An arginine on a loop of the target, UPF0301 protein Pfl01_5311, sat where the parts of a 65-residue minibinder converged. The binder's first helix, its second helix and the loop between them all approached this one side chain.

Target sequence: MKNVSPSYLKHHFLIAMPHMADPNFAHTLTYIVEHTANGAMGLVVNRPQELNLADILEQLRPDIDPPALCQHVPIFIGGPVQTDRGFVLHPAGKTFQATVELEGDLALSTSQDVLFAIADGVGPAKSVITLGYAGWEAGQLEAELADNAWLTCPYDADILFNTSSELRLEAAARHLGINLSLLTSQAGHA

Starting binder sequence: REYYSRERAMRRIQEFAPRRAERRARGEIPSEDYAFYDPDDPDDEDGREFDELIEDMLDEERRRQ

Predicted starting complex, target first:
Amino acid sequence: MKNVSPSYLKHHFLIAMPHMADPNFAHTLTYIVEHTANGAMGLVVNRPQELNLADILEQLRPDIDPPALCQHVPIFIGGPVQTDRGFVLHPAGKTFQATVELEGDLALSTSQDVLFAIADGVGPAKSVITLGYAGWEAGQLEAELADNAWLTCPYDADILFNTSSELRLEAAARHLGINLSLLTSQAGHA
Amino acid sequence: REYYSRERAMRRIQEFAPRRAERRARGEIPSEDYAFYDPDDPDDEDGREFDELIEDMLDEERRRQ
Repeated sequence: MKNVSPSYLKHHFLIAMPHMADPNFAHTLTYIVEHTANGAMGLVVNRPQELNLADILEQLRPDIDPPALCQHVPIFIGGPVQTDRGFVLHPAGKTFQATVELEGDLALSTSQDVLFAIADGVGPAKSVITLGYAGWEAGQLEAELADNAWLTCPYDADILFNTSSELRLEAAARHLGINLSLLTSQAGHA
Repeated sequence: REYYSRERAMRRIQEFAPRRAERRARGEIPSEDYAFYDPDDPDDEDGREFDELIEDMLDEERRRQ
């Protein structure tokens, strides 16, 4: 089995190379939820939008004013697929109605109860809340890697939960010892 | 078998978006609502189906936890 040699990238970050032209992925850091021979699924974790948790809660609990702090919990654009579908990455430990524990003490929740817990001060201490996800068809991510569209690094909790979203891409690149701005100067002929 | 189940779940998740778009076009899903799954709502079949696919995709090894 050759997936060990090119290895599938479950529980890794994809670091968009500076020449990435696709506007859905230019300058993105993407957490890969799953990667198999049949494709991959990921969540972009460095594109906050003006939407915040208070806005989501107004829909989900219209009769209850959201706590004021929810206005400061950003919602991220997780990718271009099903952009109304919500996902929450958070540290493992607290389990919600639709929680899947991932590797590295990370969890993924899709049920609305995690949002209520965050709002009520009893949720996970850290979270990244996304709408939408990124999808790759069979073989597509492997082809993009062969074309040098991405760098990859293992998941790192500090990058996801202890680094501001504006700095996550650079932090992941530096985990590899790479300065992305230097790559643009080195690739200047194309 | 377990390996095949996980690969089938990935493909079903990839096909979910067109089926959801079709249901929205038929008026079965409100166009402005955010879709966080509500397991306590028996009418949230869309959320239950998606959650089951996510669990199938990720959770064959976790059944042993």

Every structure and outcome here came from computational prediction, and none was tested by experiment.

That arginine, the target's Arg85, lay in a polar stretch with Gln82 and Asp84, near a hydrophobic patch that included Ile56 and Leu131. Each mutant of the binder was made from, and compared with, the current lead, initially the starting design.

## Mutant 1: position 17

The first mutant carried arginine in place of Ala17, a first-helix residue that rested against the target's Gln82. Predicted affinity fell. The binder could not be placed reliably, leaving no new contacts to inspect. A long cationic side chain may have fitted poorly so near the binder's own Arg20.

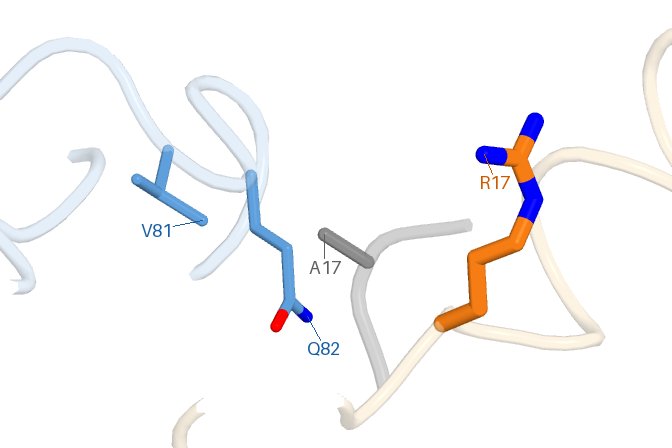
Arginine (orange) in place of Ala17 (gray), with target residues Val81 and Gln82 (blue). Dashes in these pictures mark polar contacts in a single prediction; the description keeps to bonds found in a majority of the models.

## Mutant 2: positions 36 and 46

Methionine in place of Phe36 was paired with asparagine in place of Asp46. The loop phenylalanine had nestled among the target's Ile56, Gly86, Gln112, Leu115, Ile129 and Leu131, while the second-helix aspartate formed a salt bridge with its Arg85. The pair was predicted to impair binding, and no dependable complex emerged. Losing the ring, the charge or both could have been responsible.

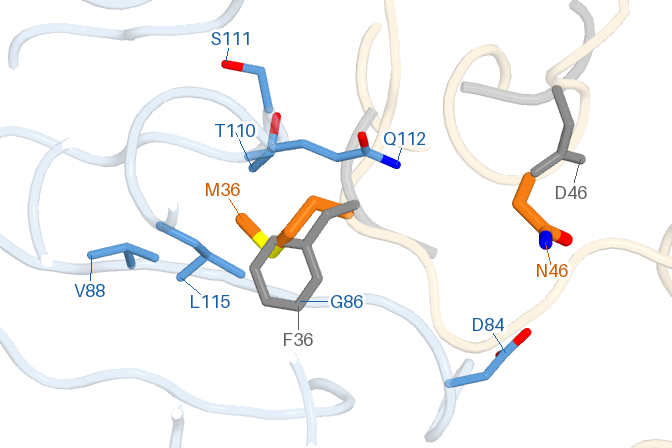
Methionine in place of Phe36 and asparagine in place of Asp46, with target residues including Gly86, Gln112 and Leu115.

## Mutant 3: position 51

Next came arginine in place of Asp51, which only grazed the target's Ala98 and Thr110 from the second helix. Predicted affinity rose sharply, and this became the current lead. Arg51 lay against Ala98, and the binder's Phe36 gained a backbone hydrogen bond to target Gln112. Arginine's long aliphatic stem probably suited this uncharged surface better than a short carboxylate, which is costly to shield from water.

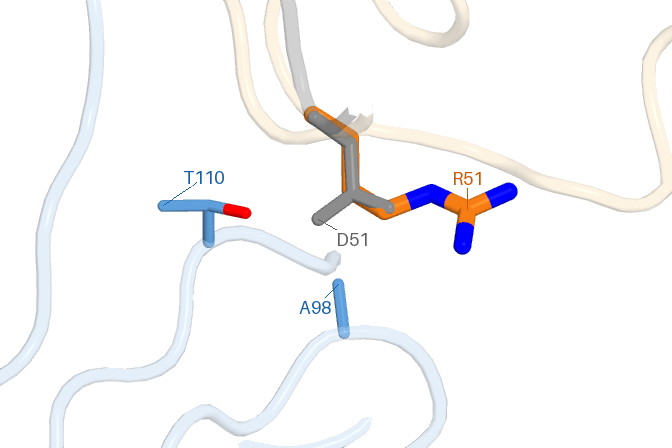
Arginine in place of Asp51, beside the target's Ala98 and Thr110.

## Mutant 4: position 37

This mutant had arginine in place of Tyr37, a loop residue that touched the target's Ser111 and paired its backbone with those of Thr110 and Gln112. The substitution was expected to hurt badly, and the binder's position became uncertain. Although arginine can make the same backbone bonds, the ring may have helped hold the loop in shape for them.

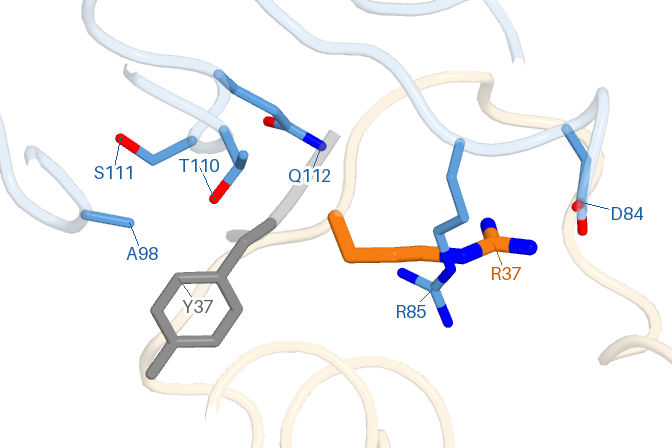
Arginine in place of Tyr37, with target residues including Thr110, Ser111 and Gln112.

## Mutant 5: position 34

Methionine was put in place of Tyr34, which reached from the loop to the target's Leu51, Ile56, Gln59 and Leu131. Predicted affinity was much lower. Methionine met the same partners, so those contacts did not explain the drop. Perhaps a flexible chain covered the patch less well than a flat ring.

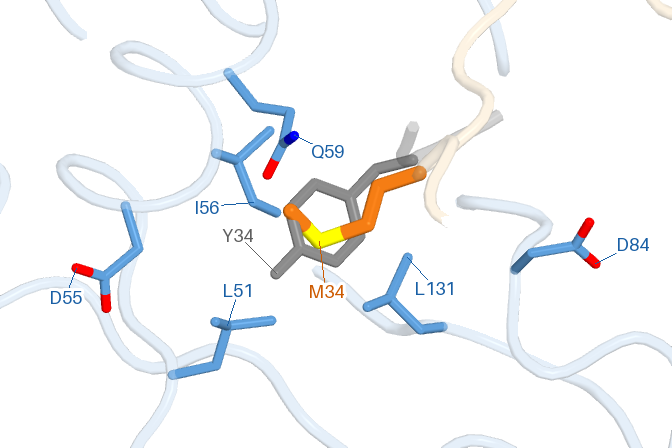
Methionine in place of Tyr34, near the target's Leu51, Ile56, Gln59 and Leu131.

## Mutant 6: positions 33 and 50

Asparagine in place of Asp33 accompanied arginine in place of Phe50. The loop aspartate had scarcely reached the target's Gln59 and Asp84, whereas the second-helix phenylalanine pressed against its Arg85, Phe87 and Tyr133. Predicted affinity fell steeply, and no trustworthy arrangement was found. Putting a positive charge beside target Arg85 was a plausible cause, though neither substitution was tested alone.

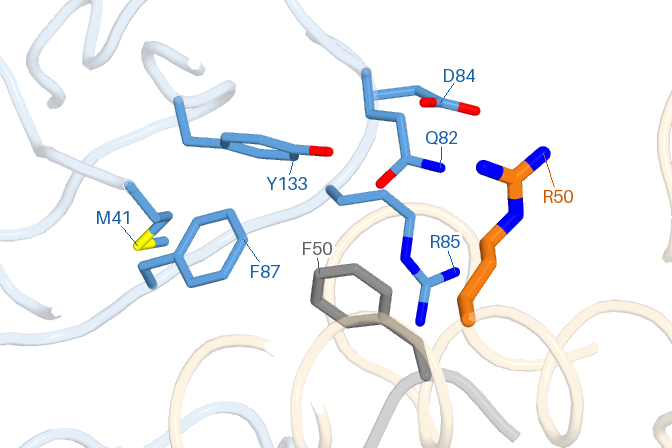
Arginine in place of Phe50, with target residues including Arg85, Phe87 and Tyr133.

## Mutant 7: positions 34 and 51

This mutant combined phenylalanine in place of Tyr34, on the target's hydrophobic patch, with tryptophan in place of Arg51, against target Ala98. Together they were predicted to impair binding. Phe34 kept the tyrosine's partners, and Trp51 spread over the target's Ala98, Thr99, Val100 and Thr110. The contacts offered no clear explanation, and either the missing hydroxyl or the bulky indole might have been costly.

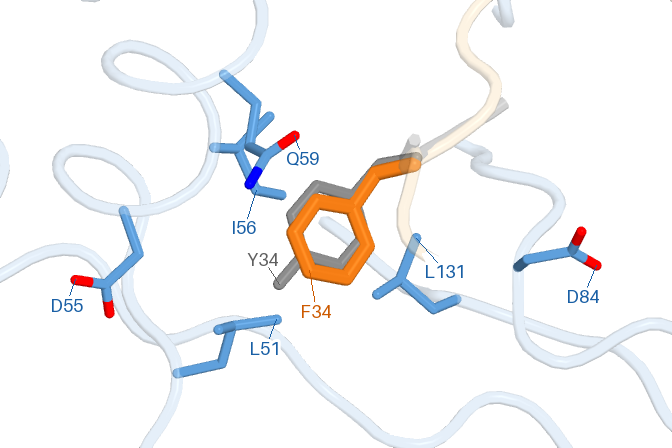
Phenylalanine in place of Tyr34, near the target's Leu51, Ile56, Gln59 and Leu131.

## Mutant 8: position 35

Leucine went in place of Ala35, a loop residue that lay against the target's Asp84 and Arg85 and formed backbone-to-backbone hydrogen bonds with Asp84 and Gly86. This was expected to hurt severely. The bound geometry could not be settled. With the backbones so close, there was probably little room for a branched side chain.

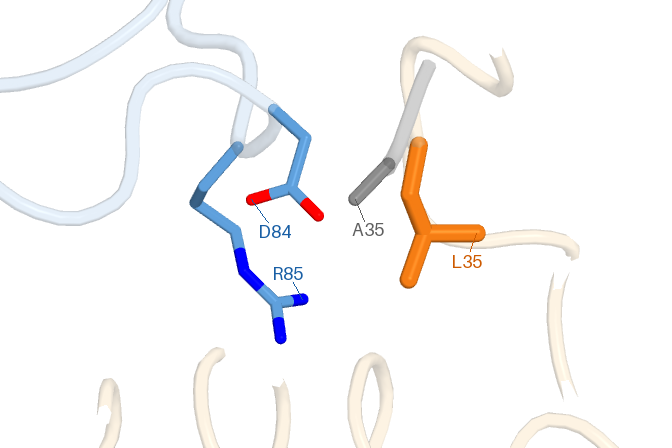
Leucine in place of Ala35, beside the target's Asp84 and Arg85.

## Mutant 9: position 35

Arginine was then tried in place of Ala35, against the same target Asp84 and Arg85. Predicted affinity was lower. The backbone bonds survived, but Arg35 brought its charge close to that of target Arg85. Both substitutions here suggested a preference for a small residue, with flexible arginine perhaps easier to accommodate than leucine.

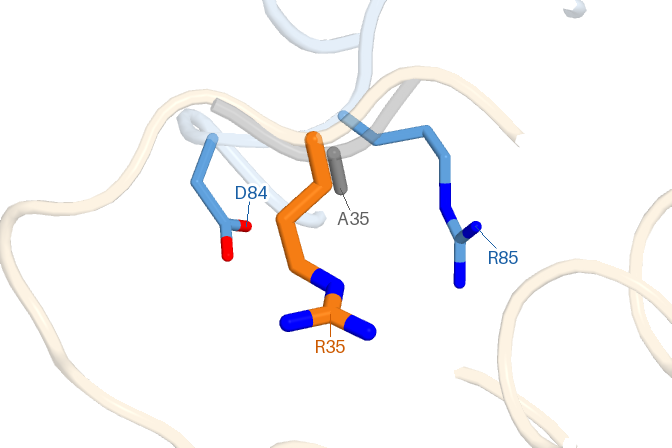
Arginine in place of Ala35, beside the target's Asp84 and Arg85.

## Mutant 10: position 36

Tyrosine in place of Phe36 added a hydroxyl to the ring lodged among the target's Ile56, Leu115, Ile129 and Leu131. It was predicted to impair binding greatly. No reliable structure resulted, but a polar group would likely have been crowded, or short of hydrogen-bond partners, in this oily pocket.

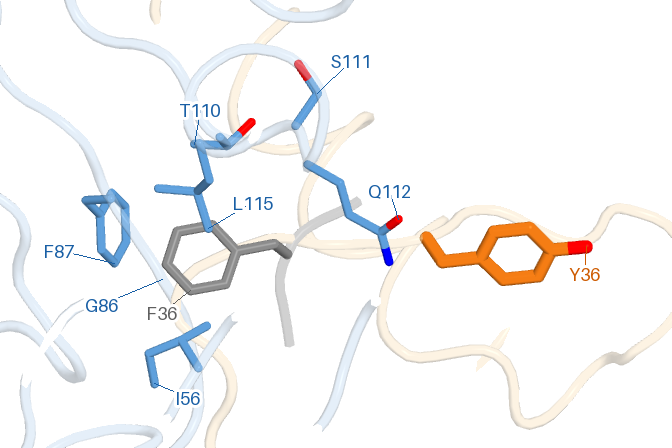
Tyrosine in place of Phe36, laid onto the earlier design's pose, with target residues including Ile56, Gln112 and Leu115.

## Mutant 11: positions 11 and 50

Glutamine in place of Arg11 came with tryptophan in place of Phe50. The first-helix arginine had touched and hydrogen-bonded to the target's Asn38, and the phenylalanine had met its Arg85, Phe87 and Tyr133. Predicted affinity was far lower, with the binder's placement unresolved. The larger ring may not have fitted, although the lost arginine could also have mattered.

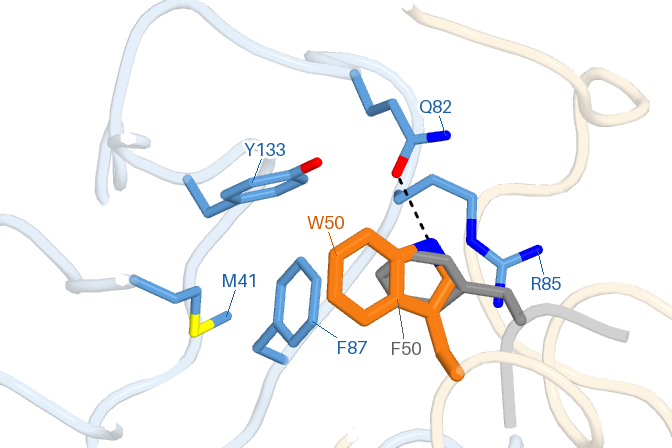
Tryptophan in place of Phe50, near the target's Met41, Arg85, Phe87 and Tyr133.

## Mutant 12: position 33

Glycine in place of Asp33 removed a side chain that only brushed the target's Gln59 and Asp84. The substitution was expected to help, and it was carried forward. Gly33 made equally little contact, while the hydrogen bond to target Gln112 passed from the binder's Phe36 to its Asp38. Glycine may have eased the loop's turn, or relieved repulsion from the target's Asp84.

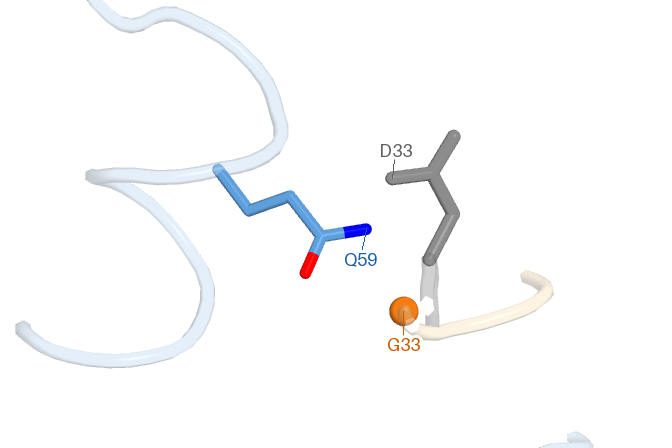
Glycine in place of Asp33, beside the target's Gln59.

## Mutant 13: positions 16 and 34

Tyrosine in place of Phe16, which leaned from the first helix onto target Gln82, was joined by proline in place of Tyr34, on the hydrophobic patch. A large fall in predicted affinity followed. Tyr16 added a hydrogen bond to target Arg85, but Pro34 left the target's Leu51, Ile56, Gln59 and Leu131 and touched only Leu60. Uncovering the patch and constraining the loop seemed the likelier cause, though the pairing left that unproven.

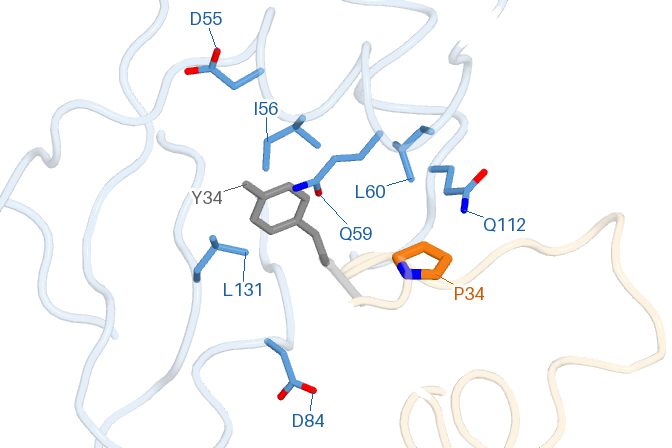
Proline in place of Tyr34, with target residues including Ile56, Gln59, Leu60 and Leu131.

## Mutant 14: positions 8 and 51

This mutant had glutamate in place of Arg8 and phenylalanine in place of Arg51. Arg8, in the first helix, had hardly met the target's Asn38, while Arg51 touched target Ala98 and by now hydrogen-bonded to the backbone of Gln97. Predicted affinity rose, and both substitutions entered the current lead. Glu8 had no lasting target contact, whereas Phe51 covered the target's Ala98 and Val100. The added nonpolar packing was a reasonable explanation, but an effect of the charge reversal at position 8 could not be excluded.

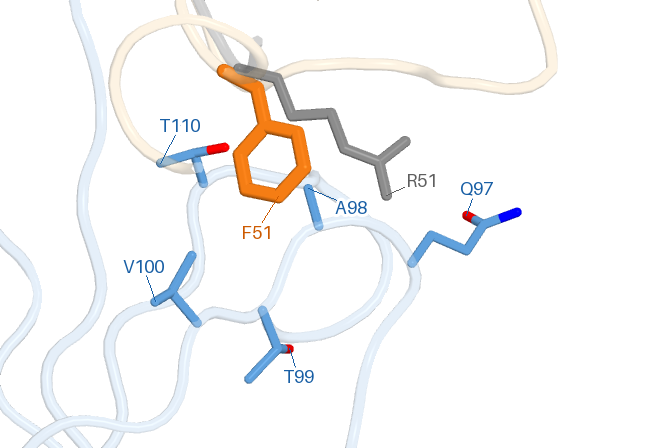
Phenylalanine in place of Arg51, near the target's Gln97, Ala98 and Val100.

## Mutant 15: positions 20 and 34

Leucine in place of Arg20 was combined with valine in place of Tyr34. The arginine had touched the target's Gln82 and formed a salt bridge with Asp84, close to Arg85. The tyrosine still covered the hydrophobic patch. The combination was expected to hurt. Leu20 retained only Gln82, and Val34 kept target Ile56, Leu131 and a backbone bond to Gln59 but no longer reached Leu51. The bridge from binder Asp46 to target Arg85 also vanished, so lost charge pairing and thinner packing may both have contributed.

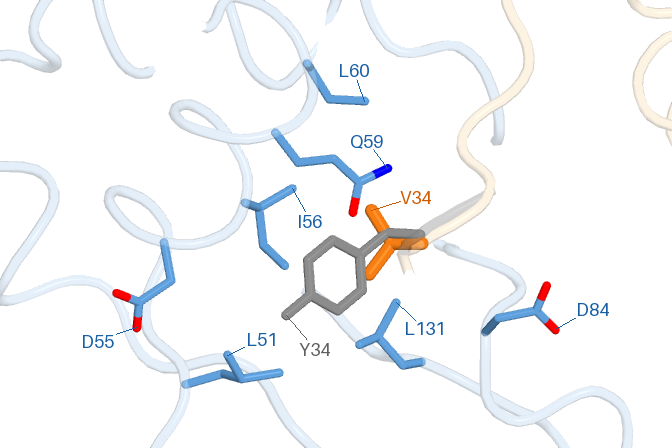
Valine in place of Tyr34, near the target's Leu51, Ile56, Gln59 and Leu131.

## Mutant 16: position 22

Arginine in place of Glu22 reversed a first-helix charge that had no persistent partner on the target. Predicted affinity was essentially unchanged, and the current lead stayed. Arg22 found no partner either, presumably because this position faced solvent.

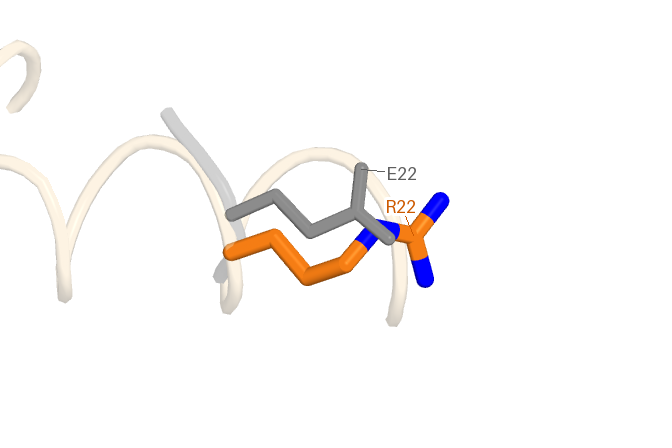
Arginine in place of Glu22, with no target residue near enough to be drawn.

## Mutant 17: position 6

Asparagine was put in place of Arg6, which lay against the target's Glu34 and Thr36 early in the first helix. Predicted affinity held about level, so the substitution was not kept. Asn6 left Glu34 but hydrogen-bonded to target Thr36 and Asn38, apparently an even trade.

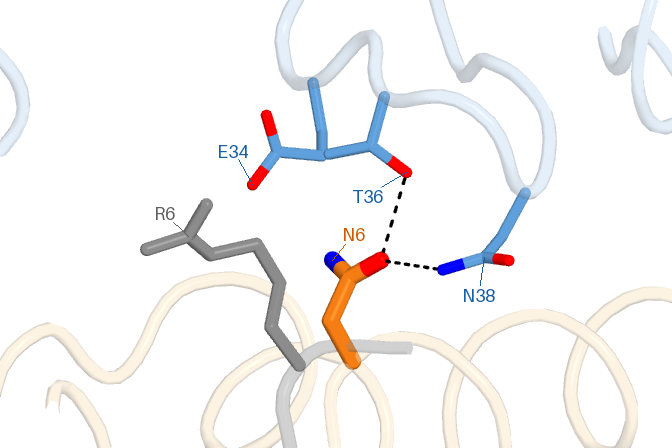
Asparagine in place of Arg6, beside the target's Glu34, Thr36 and Asn38.

## Mutant 18: positions 6 and 16

Tyrosine in place of Arg6, against target Glu34 and Thr36, was paired with asparagine in place of Phe16, against target Gln82. The pair was predicted to impair binding. Tyr6 touched only Thr36, and Asn16 hydrogen-bonded to the target's Gln82 and Arg85. Farther away, binder Tyr34 lost contact with target Leu51 and Ile56. The new polar bonds may not have repaid the lost packing, but neither substitution could be singled out.

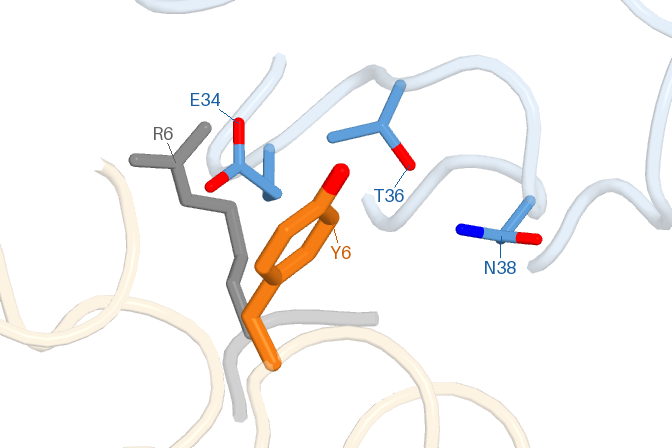
Tyrosine in place of Arg6, beside the target's Glu34, Thr36 and Asn38.

## The overall lead

Mutant 14 ranked best, with predicted affinity far higher than the start and a confidently modelled interface. It carried glutamate in place of Arg8, glycine in place of Asp33 and phenylalanine in place of Asp51.

Final binder sequence: REYYSREEAMRRIQEFAPRRAERRARGEIPSEGYAFYDPDDPDDEDGREFFELIEDMLDEERRRQ

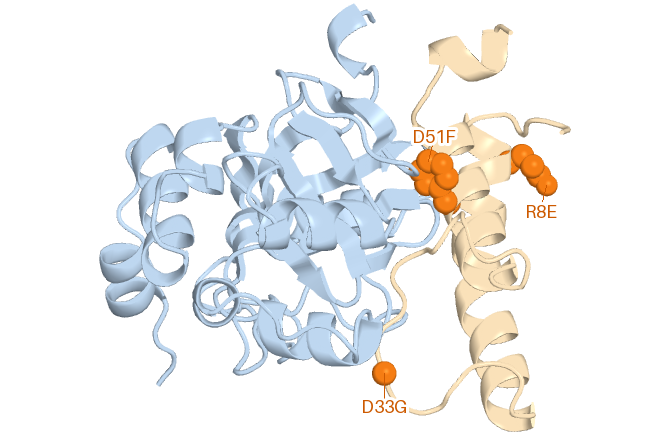
The whole final complex, with the target pale blue, the binder pale orange and the side chains that differ from the start as orange spheres.

## What the predictions favored

The predictions favored a binder loop that paired its backbone with the target's and laid aromatic rings on it. That meant tyrosine at 34 on the hydrophobic patch, a small alanine at 35, phenylalanine at 36 in the pocket and tyrosine at 37. Every single substitution at these positions lowered predicted affinity, while glycine was preferred to aspartate just before them, at 33.

In the second helix, the favored design held Phe50 against the target's Arg85, Phe87 and Tyr133, with binder Asp46 bridging to that arginine. Position 51 did better with a side chain able to pack on target Ala98: arginine on its own, then phenylalanine alongside binder Glu8. The first helix kept Arg20 and Arg24 paired with target Asp84, though their value was not isolated, and it tolerated asparagine at 6 and arginine at 22.

The predictions argued against aspartate at binder position 51, methionine at 34, bulk at 35, a ring hydroxyl at 36 and arginine at 17 or 37. Replacing Phe50 also looked risky, although that evidence came only from paired substitutions.